Interface edits in a nanobody designed against a type 11 methyltransferase

Target, type 11 methyltransferase: MKVKSGIAEDLPYEDAEFDTVLMNGTPSYINDLGKSFDEAFRVLKPGGNILVVDVPAESSYGLLYRLAKSSDSWDDPYLKKIAPEHPYPVEFTKAAIWRTTEEKVNLLLQAGFVNLEFAQTLTRHPKYSDYLVEEPVTGFDRGDYVAIPARKP

Starting nanobody (numbered sequentially along the chain): QVQLVESGGGLVQAGDSLRVSCAGSGFTFSNYLLGWFRQAPGKEREFVASIRTDGRTYYADSVRGRFTISRDNAESMMYLQMNSLKPEDTAVYYCAAQRVTVTRSDLPNLDYYWGQGTQVTVSS

Predicted structure:
Amino acid sequence: MKVKSGIAEDLPYEDAEFDTVLMNGTPSYINDLGKSFDEAFRVLKPGGNILVVDVPAESSYGLLYRLAKSSDSWDDPYLKKIAPEHPYPVEFTKAAIWRTTEEKVNLLLQAGFVNLEFAQTLTRHPKYSDYLVEEPVTGFDRGDYVAIPARKP
Amino acid sequence: QVQLVESGGGLVQAGDSLRVSCAGSGFTFSNYLLGWFRQAPGKEREFVASIRTDGRTYYADSVRGRFTISRDNAESMMYLQMNSLKPEDTAVYYCAAQRVTVTRSDLPNLDYYWGQGTQVTVSS
């Protein structure tokens, strides 16, 4: 496996080099997500796919993480009642740029991607997300983790 | 309502040039990603070229260097200049438009708006 150093907004690769681009948990940490999707489009071969996966801002998890950020802690008694027992450290939510599914879709469409689909998991109460294996389901209305596959024509 | 109407198709000989046009109505042209697709008899519709709202262009490998897509947002027109035509370019050419700003209620079934197509026939 080759590893190269770079940033998502300016990938160190040539045009049409890859079949698939995966962004798993990374979109929230990219300053210019639109430019990163433009770069993903550039490096994908025709007919290639992007898969964008992260926590939507409008989700239960997105809300809880932003509340934990404002409290600088998961220790708030009301958060403890509903948060997962092993949440990501609050420091990750402090660094994140929270985007809605709609915002990410519009950036994907602007970059030229087509055939957008949606799959979601972690659709249950956030407190129980650590204990249950959940099969992905179609849509984006309930999930704390949403995948958006899309195709380069 | 969104309408797209192609024109400029015809019969030409291999090596010739031809320009096809797409007129748009019922929407703000500058807010859409625009493209050309084509369908040869017995084949699936295939991507030819696209032009983004910011003017960046993308081409299928089979036409890169020979075809040029452009848009005139003021006149609500898109063009495909086709040079060095080959018999393999024979197809019905379709204009397409894609919204690039949608709402949550639009998300489940996004697709292109399509024109009716214009026939391009390249004889050898």
């Amino acid at each position: 496996m080759k590893v190269k150093s770079g940033i998502a907004e300016d990938l160190p690769y040539e045009d049409a080099e890859f079949d698939t681009v995966l962004m798993n948990g990374t979109p929230s940490y990219i300053n210019d997500l639109g430019k990163s999707f433009d770069e993903a489009f550039r490096v994908l071969k025709p007919g290639g796919n992007i898969l964008v996966v992260d926590v939507p801002a409008e989700s239960s998890y997105g809300l809880l993480y932003r509340l934990a950020k404002s409290s600088d802690s998961w220790d708030d008694p009301y958060l403890k009642k509903i948060a997962p027992e092993h949440p990501y450290p609050v420091e990750f939510t402090k660094a994140a740029i929270w985007r809605t599914t709609e915002e990410k879709v519009n950036l994907l469409l602007q970059a030229g991607f087509v055939n957008l689909e949606f799959a979601q998991t972690l659709t249950r109460h956030p407190k129980y997300s650590d204990y249950l294996v959940e099969e992905p389901v179609t849509g984006f209305d309930r999930g704390d983790y949403v995948a958006i596959p899309a195709r380069k024509p | 309502q969104v309408q797209l109407v192609e024109s400029g198709g015809g019969l030409v000989q291999a090596g010739d040039s031809l320009r096809v046009s797409c007129a748009g109505s019922g929407f703000t042209f500058s807010n859409y990603l625009l493209g050309w697709f084509r369908q040869a008899p017995g084949k699936e519709r295939e991507f030819v070229a696209s032009i983004r709202t910011d003017g960046r262009t993308y081409y299928a490998d089979s036409v890169r260097g020979r075809f040029t897509i452009s848009r005139d947002n003021a006149e609500s027109m898109m063009y495909l200049q086709m040079n060095s035509l080959k018999p393999e370019d024979t197809a019905v050419y379709y204009c397409a438009a894609q919204r690039v700003t949608v709402t949550r209620s639009d998300l489940p079934n996004l697709d292109y708006y399509w024109g009716q197509g214009t026939q391009v026939t390249v004889s050898s």

All structures and effects described here are computational predictions, and none has been confirmed by experiment.

(1) R52Q was predicted to weaken binding greatly relative to the starting design, which remained the current lead. In CDR2, R52 had formed a salt bridge with target D38 and a hydrogen bond to the backbone of target Q110. The variant could not be placed reliably on the target. Glutamine is shorter and uncharged, and probably could not link both sites.

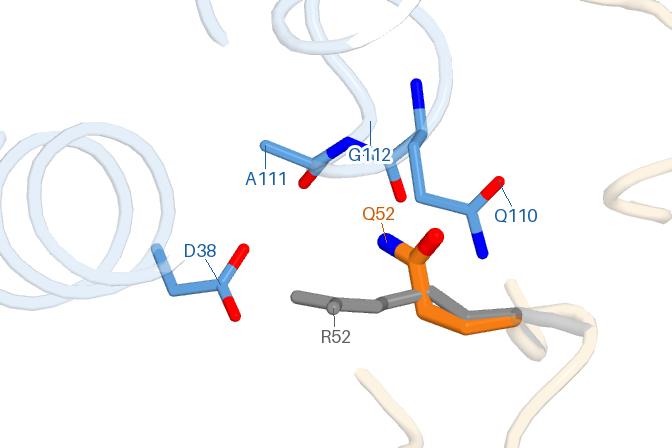
R52Q overlaid on the earlier pose near target D38, Q110, A111 and G112, with the old side chain gray, the new one orange and target residues blue. Throughout, dashed lines are the polar contacts of just the one model drawn; only those that persist from model to model count as bonds in the text.

(2) R99D+T103L+L107Y, all in CDR3, gave a large predicted loss. Binder R99 and T103 had only grazed target L109 and E102, respectively, whereas binder L107 had rested against target V105 and F140. Tyrosine may have been too bulky for that hydrophobic patch, but the binding mode was uncertain and the three edits could not be separated.

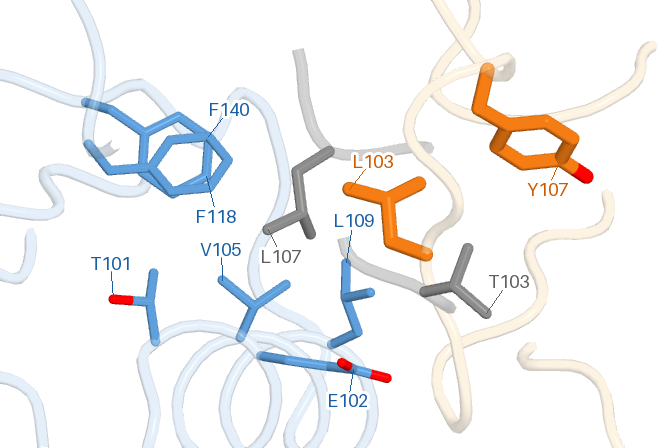
L107Y and T103L overlaid on the earlier pose, with target T101, E102, V105, L109, F118 and F140.

(3) For Y112V, the predicted effect was strongly negative. The CDR3 tyrosine had lain against target V114, and the model settled on no dependable arrangement without it. Valine is hydrophobic but much shorter, which suggests that this contact needs the reach or breadth of the ring.

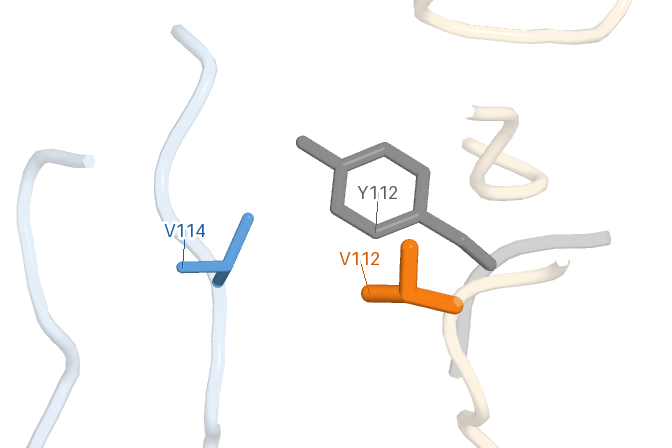
Y112V beside target V114.

(4) Y58F+V102L+L107E was predicted to weaken binding sharply. Binder Y58, in CDR2, had contacted target F41 and K152 and hydrogen-bonded to the backbone of P153. Binder V102 had touched target L109 and made a backbone hydrogen bond to N106. The edits removed the tyrosine hydroxyl, enlarged the valine and put a charge where binder L107 had met nonpolar side chains. Any of these could have contributed, and no reliable complex emerged to distinguish them.

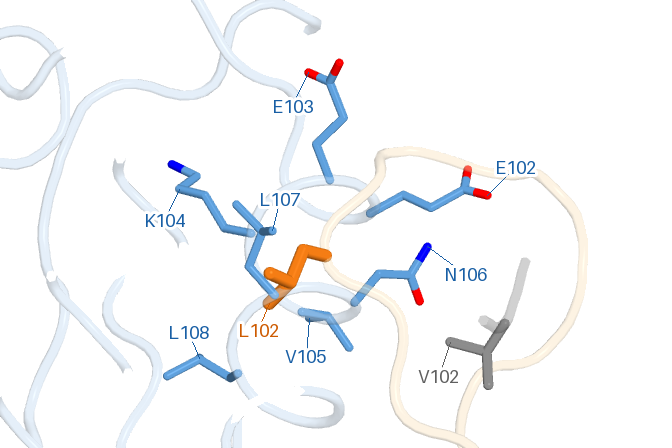
V102L overlaid on the earlier pose, with target residues E102 through L108.

(5) A large predicted loss followed R52V+V100I+L107S, whose placement was also uncertain. Valine could not reproduce the polar contacts of binder R52, and serine offered little of the nonpolar surface of binder L107. Isoleucine added bulk where binder V100 had met target L109 and Q110, though its own effect remained unknown.

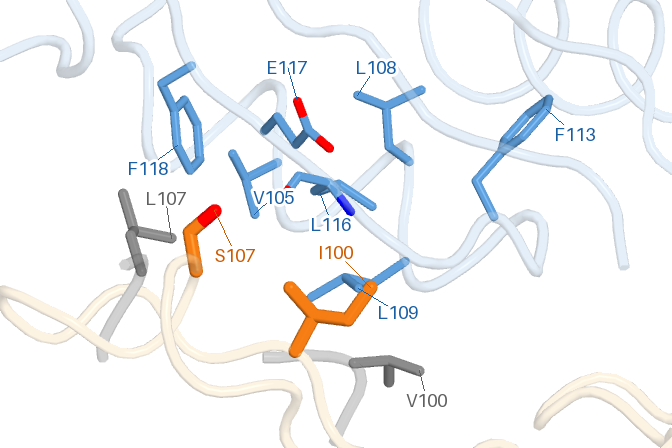
V100I and L107S overlaid on the earlier pose, with target V105, L109, F113, L116 and F118 among the residues drawn.

(6) T53D was predicted to weaken binding greatly and left no trustworthy binding mode. This CDR2 threonine had only brushed target Q110, so its contacts did not explain the result. An added negative charge might have disturbed the neighboring binder R52 or the shape of the loop.

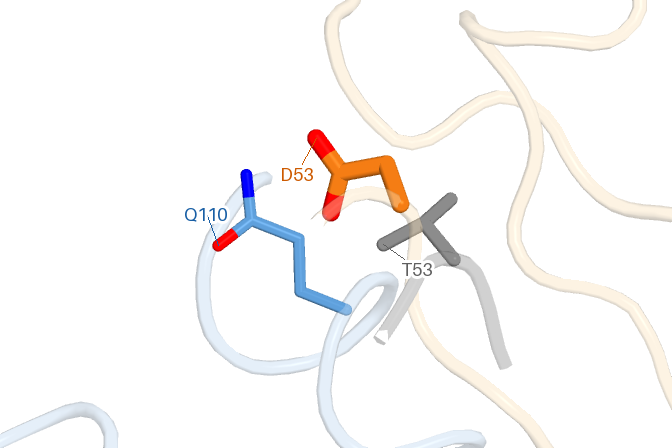
T53D near target Q110.

(7) The predicted effect of V100L+V102T+Y112R was strongly negative, with the nanobody's position unresolved. The edits changed both binder valines that had lain against target L109 and replaced the ring beside target V114 with a charged chain. Loss of that ring was a plausible contributor, given variant 3, but was not isolated here.

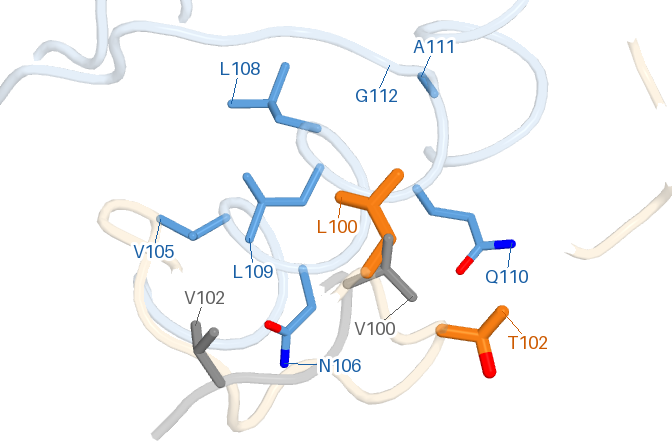
V102T and V100L overlaid on the earlier pose, with target V105, N106 and L108 through G112.

(8) R104L produced a predicted loss, and the starting design was still the current lead. In CDR3, R104 had formed a salt bridge with target E58, lain against target F140 and hydrogen-bonded to its backbone. The variant was not docked with confidence. Leucine has neither polar groups nor a flat face, and may have been a poor match for this partly charged, partly aromatic site.

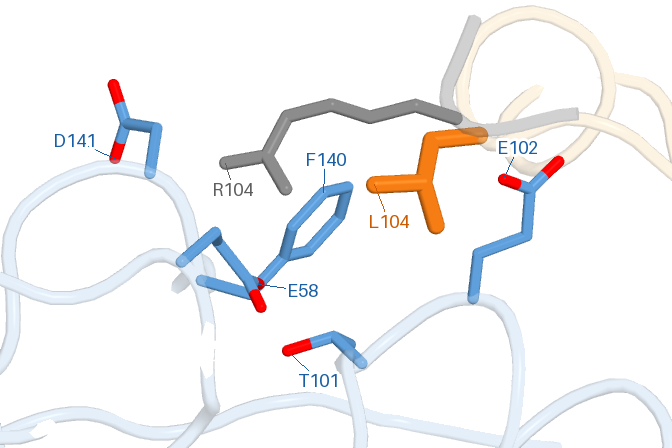
R104L with target E58, T101, E102, F140 and D141.

(9) V100T+T101N+R104Y was predicted to strengthen binding and became the current lead. Binder T100 kept the contact with target L109 but not that with Q110. Binder T101 had scarcely reached target N106, whereas N101 made a backbone hydrogen bond to it and another hydrogen bond to target Q110. Y104 gave up the arginine's salt bridge and hydrogen bond, instead resting against target E58 and F140 and bonding through its backbone to target E102. Elsewhere, binder L107, P108 and L110 gained contacts with target T101, F140 and F118, respectively, while binder Q98 lost its hydrogen bond to the backbone of target F113. CDR3 appeared to have reseated, and no single edit could be credited, but the E58 salt bridge was dispensable in this combination.

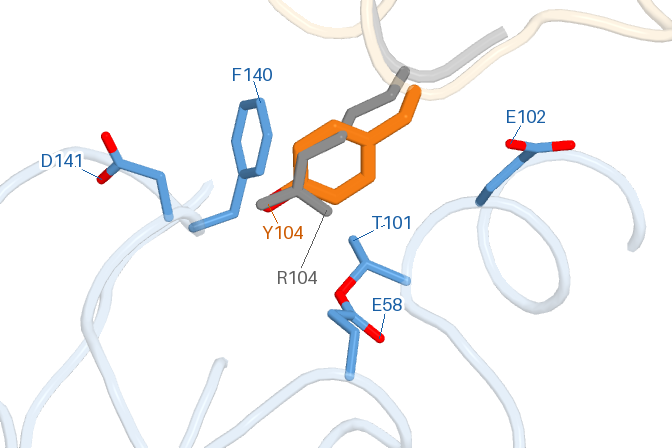
R104Y with target E58, T101, E102, F140 and D141.

(10) P108Y gave a large predicted gain and was carried forward into the current lead. The CDR3 proline had touched only target F140. Tyrosine kept that contact, extended to target D141 and formed a hydrogen bond with it. An aromatic ring with a polar tip probably suited this target loop, where a phenylalanine adjoins an aspartate.

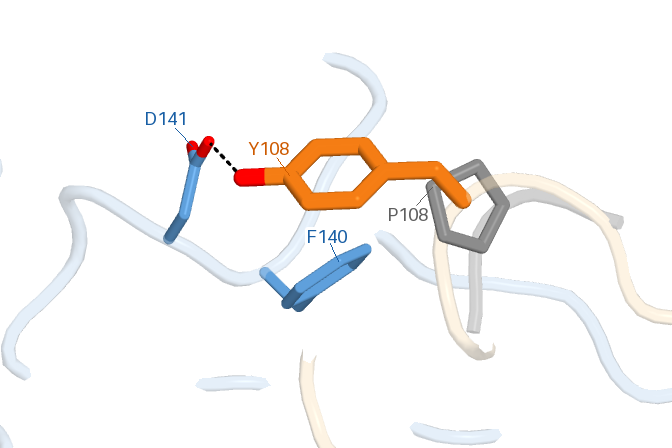
P108Y with target F140 and D141.

(11) R56I left predicted binding essentially unchanged and was not adopted. In CDR2, R56 had formed a salt bridge with target D38, whereas isoleucine made no persistent contact. That bridge seemed to add little, perhaps because binder R52 also paired with D38.

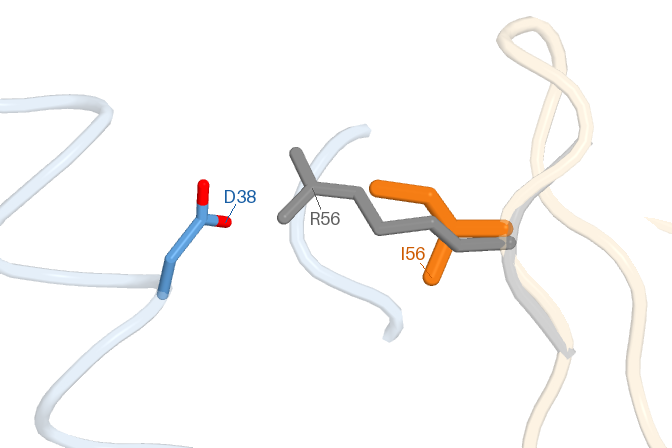
R56I near target D38.

(12) L107I was predicted to weaken binding greatly. The binder leucine had fitted among target T101, V105, F118 and F140, and isoleucine kept all but T101. Binder Y108 also lost its packing and hydrogen bond with target D141, and binder L110 lost target F118. A restored bond from binder Q98 to the backbone of target F113 and new packing of binder Y104 against target E102 did not compensate. Moving the side-chain branch closer to the backbone may have shifted CDR3 and displaced these neighbors.

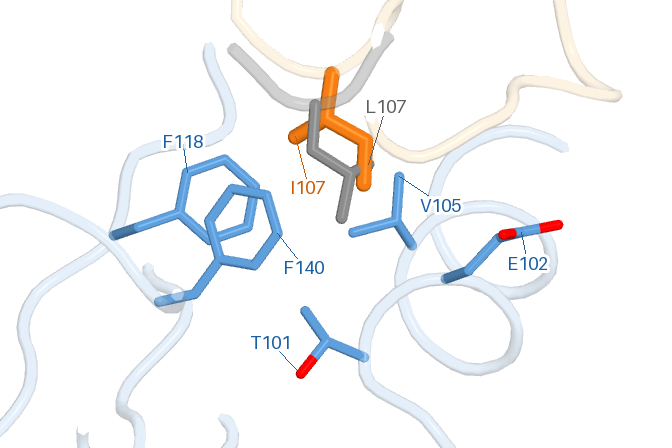
L107I with target T101, E102, V105, F118 and F140.

(13) For Y58D, the predicted effect was negative. The binder tyrosine had covered target F41, K152 and P153 and hydrogen-bonded to the P153 backbone, while aspartate retained only a faint contact with F41. Binder R52 also lost its bond to the backbone of target Q110. A short, charged side chain apparently could not replace the ring, even with a target lysine nearby.

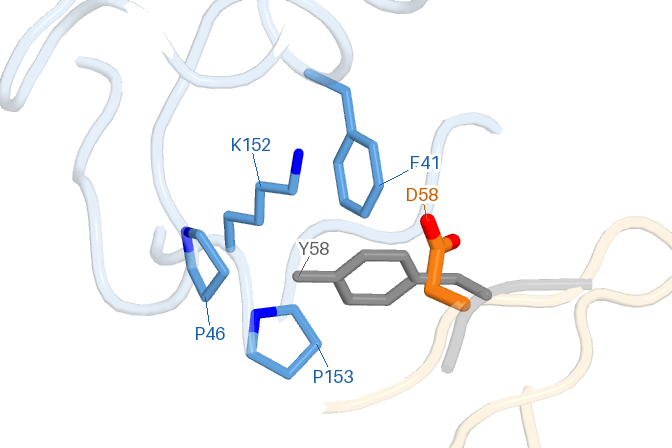
Y58D with target F41, P46, K152 and P153.

(14) R52N+Y58N+L107V resulted in a large predicted loss and no reliably modelled complex. In the current lead, binder R52 paired with target D38, bonded to the backbones of Q110 and A111, and rested against A111. The edits shortened this arginine, removed the ring beside target F41 and shrank the leucine beside target V105 and F140. The result agreed with earlier single edits at all three positions, although their shares were unknown.

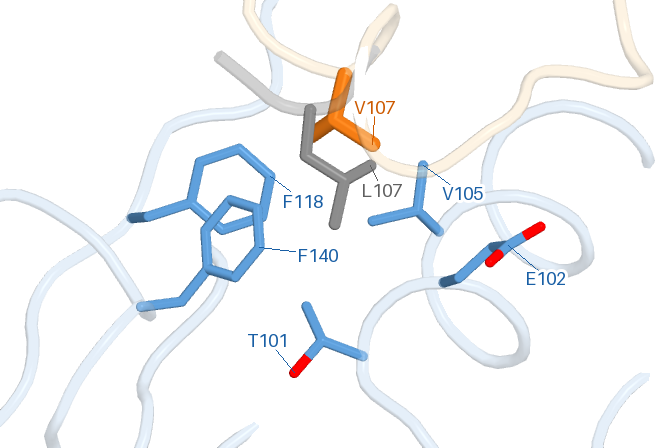
L107V with target T101, E102, V105, F118 and F140.

(15) R99N was predicted to strengthen binding and became the current lead. Arginine and asparagine alike only grazed target L109 from this CDR3 position, so direct contacts did not account for the gain. The adjacent binder T100 acquired packing and a backbone hydrogen bond with target Q110, while binder V102 lost its contact with target L109. The benefit may therefore have come from a small adjustment of the loop.

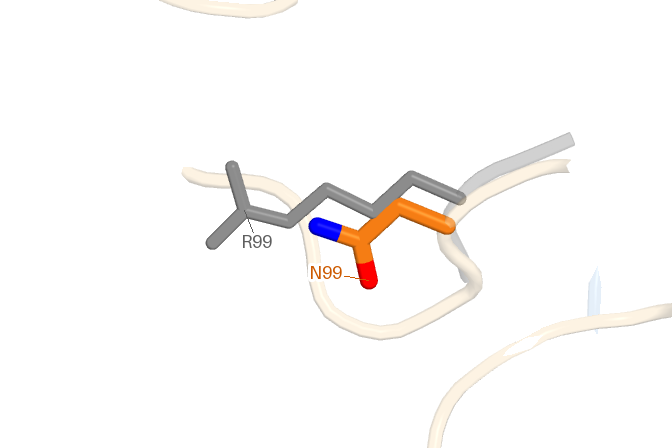
R99N, with no target residue close enough to be drawn.

The best design overall carried R99N+V100T+T101N+R104Y+P108Y, all in CDR3. It had a confidently modelled interface and showed a large predicted gain over the starting nanobody.

Final nanobody: QVQLVESGGGLVQAGDSLRVSCAGSGFTFSNYLLGWFRQAPGKEREFVASIRTDGRTYYADSVRGRFTISRDNAESMMYLQMNSLKPEDTAVYYCAAQNTNVTYSDLYNLDYYWGQGTQVTVSS

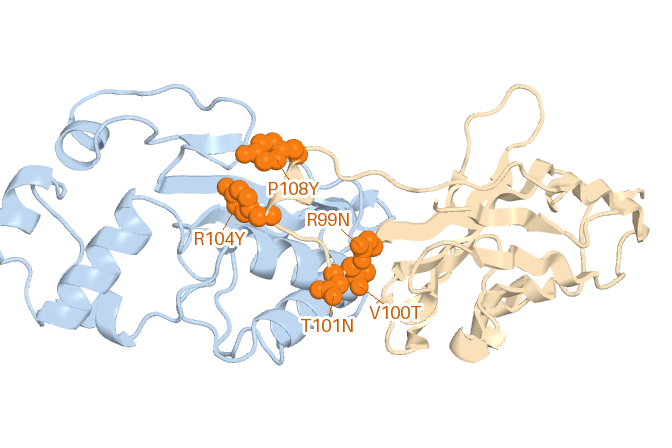
The final complex, with the target pale blue, the binder pale orange and side chains that differ from the start shown as orange spheres.

For this target, the predictions favored a CDR3 fitted closely to the helix spanning target T101 to A111 and to the nearby hydrophobic surface. They favored leucine at binder 107, against target T101, V105, F118 and F140, and tyrosine at binder 108, against target F140 and D141. Tyrosine was also preferred at binder 112, beside target V114. Asparagine at binder 99 helped, probably indirectly, while binder T100, N101 and Y104 were supported only as a set. In CDR2, the predictions favored arginine at 52, linking target D38 to the backbone of Q110 and A111, and tyrosine at 58, covering target F41, K152 and P153. Binder R56 could be replaced by isoleucine with little effect. The predictions argued against shortening binder R52, Y58 or Y112, placing aspartate at binder 53 or leucine at 104, and reshaping binder L107, even to isoleucine.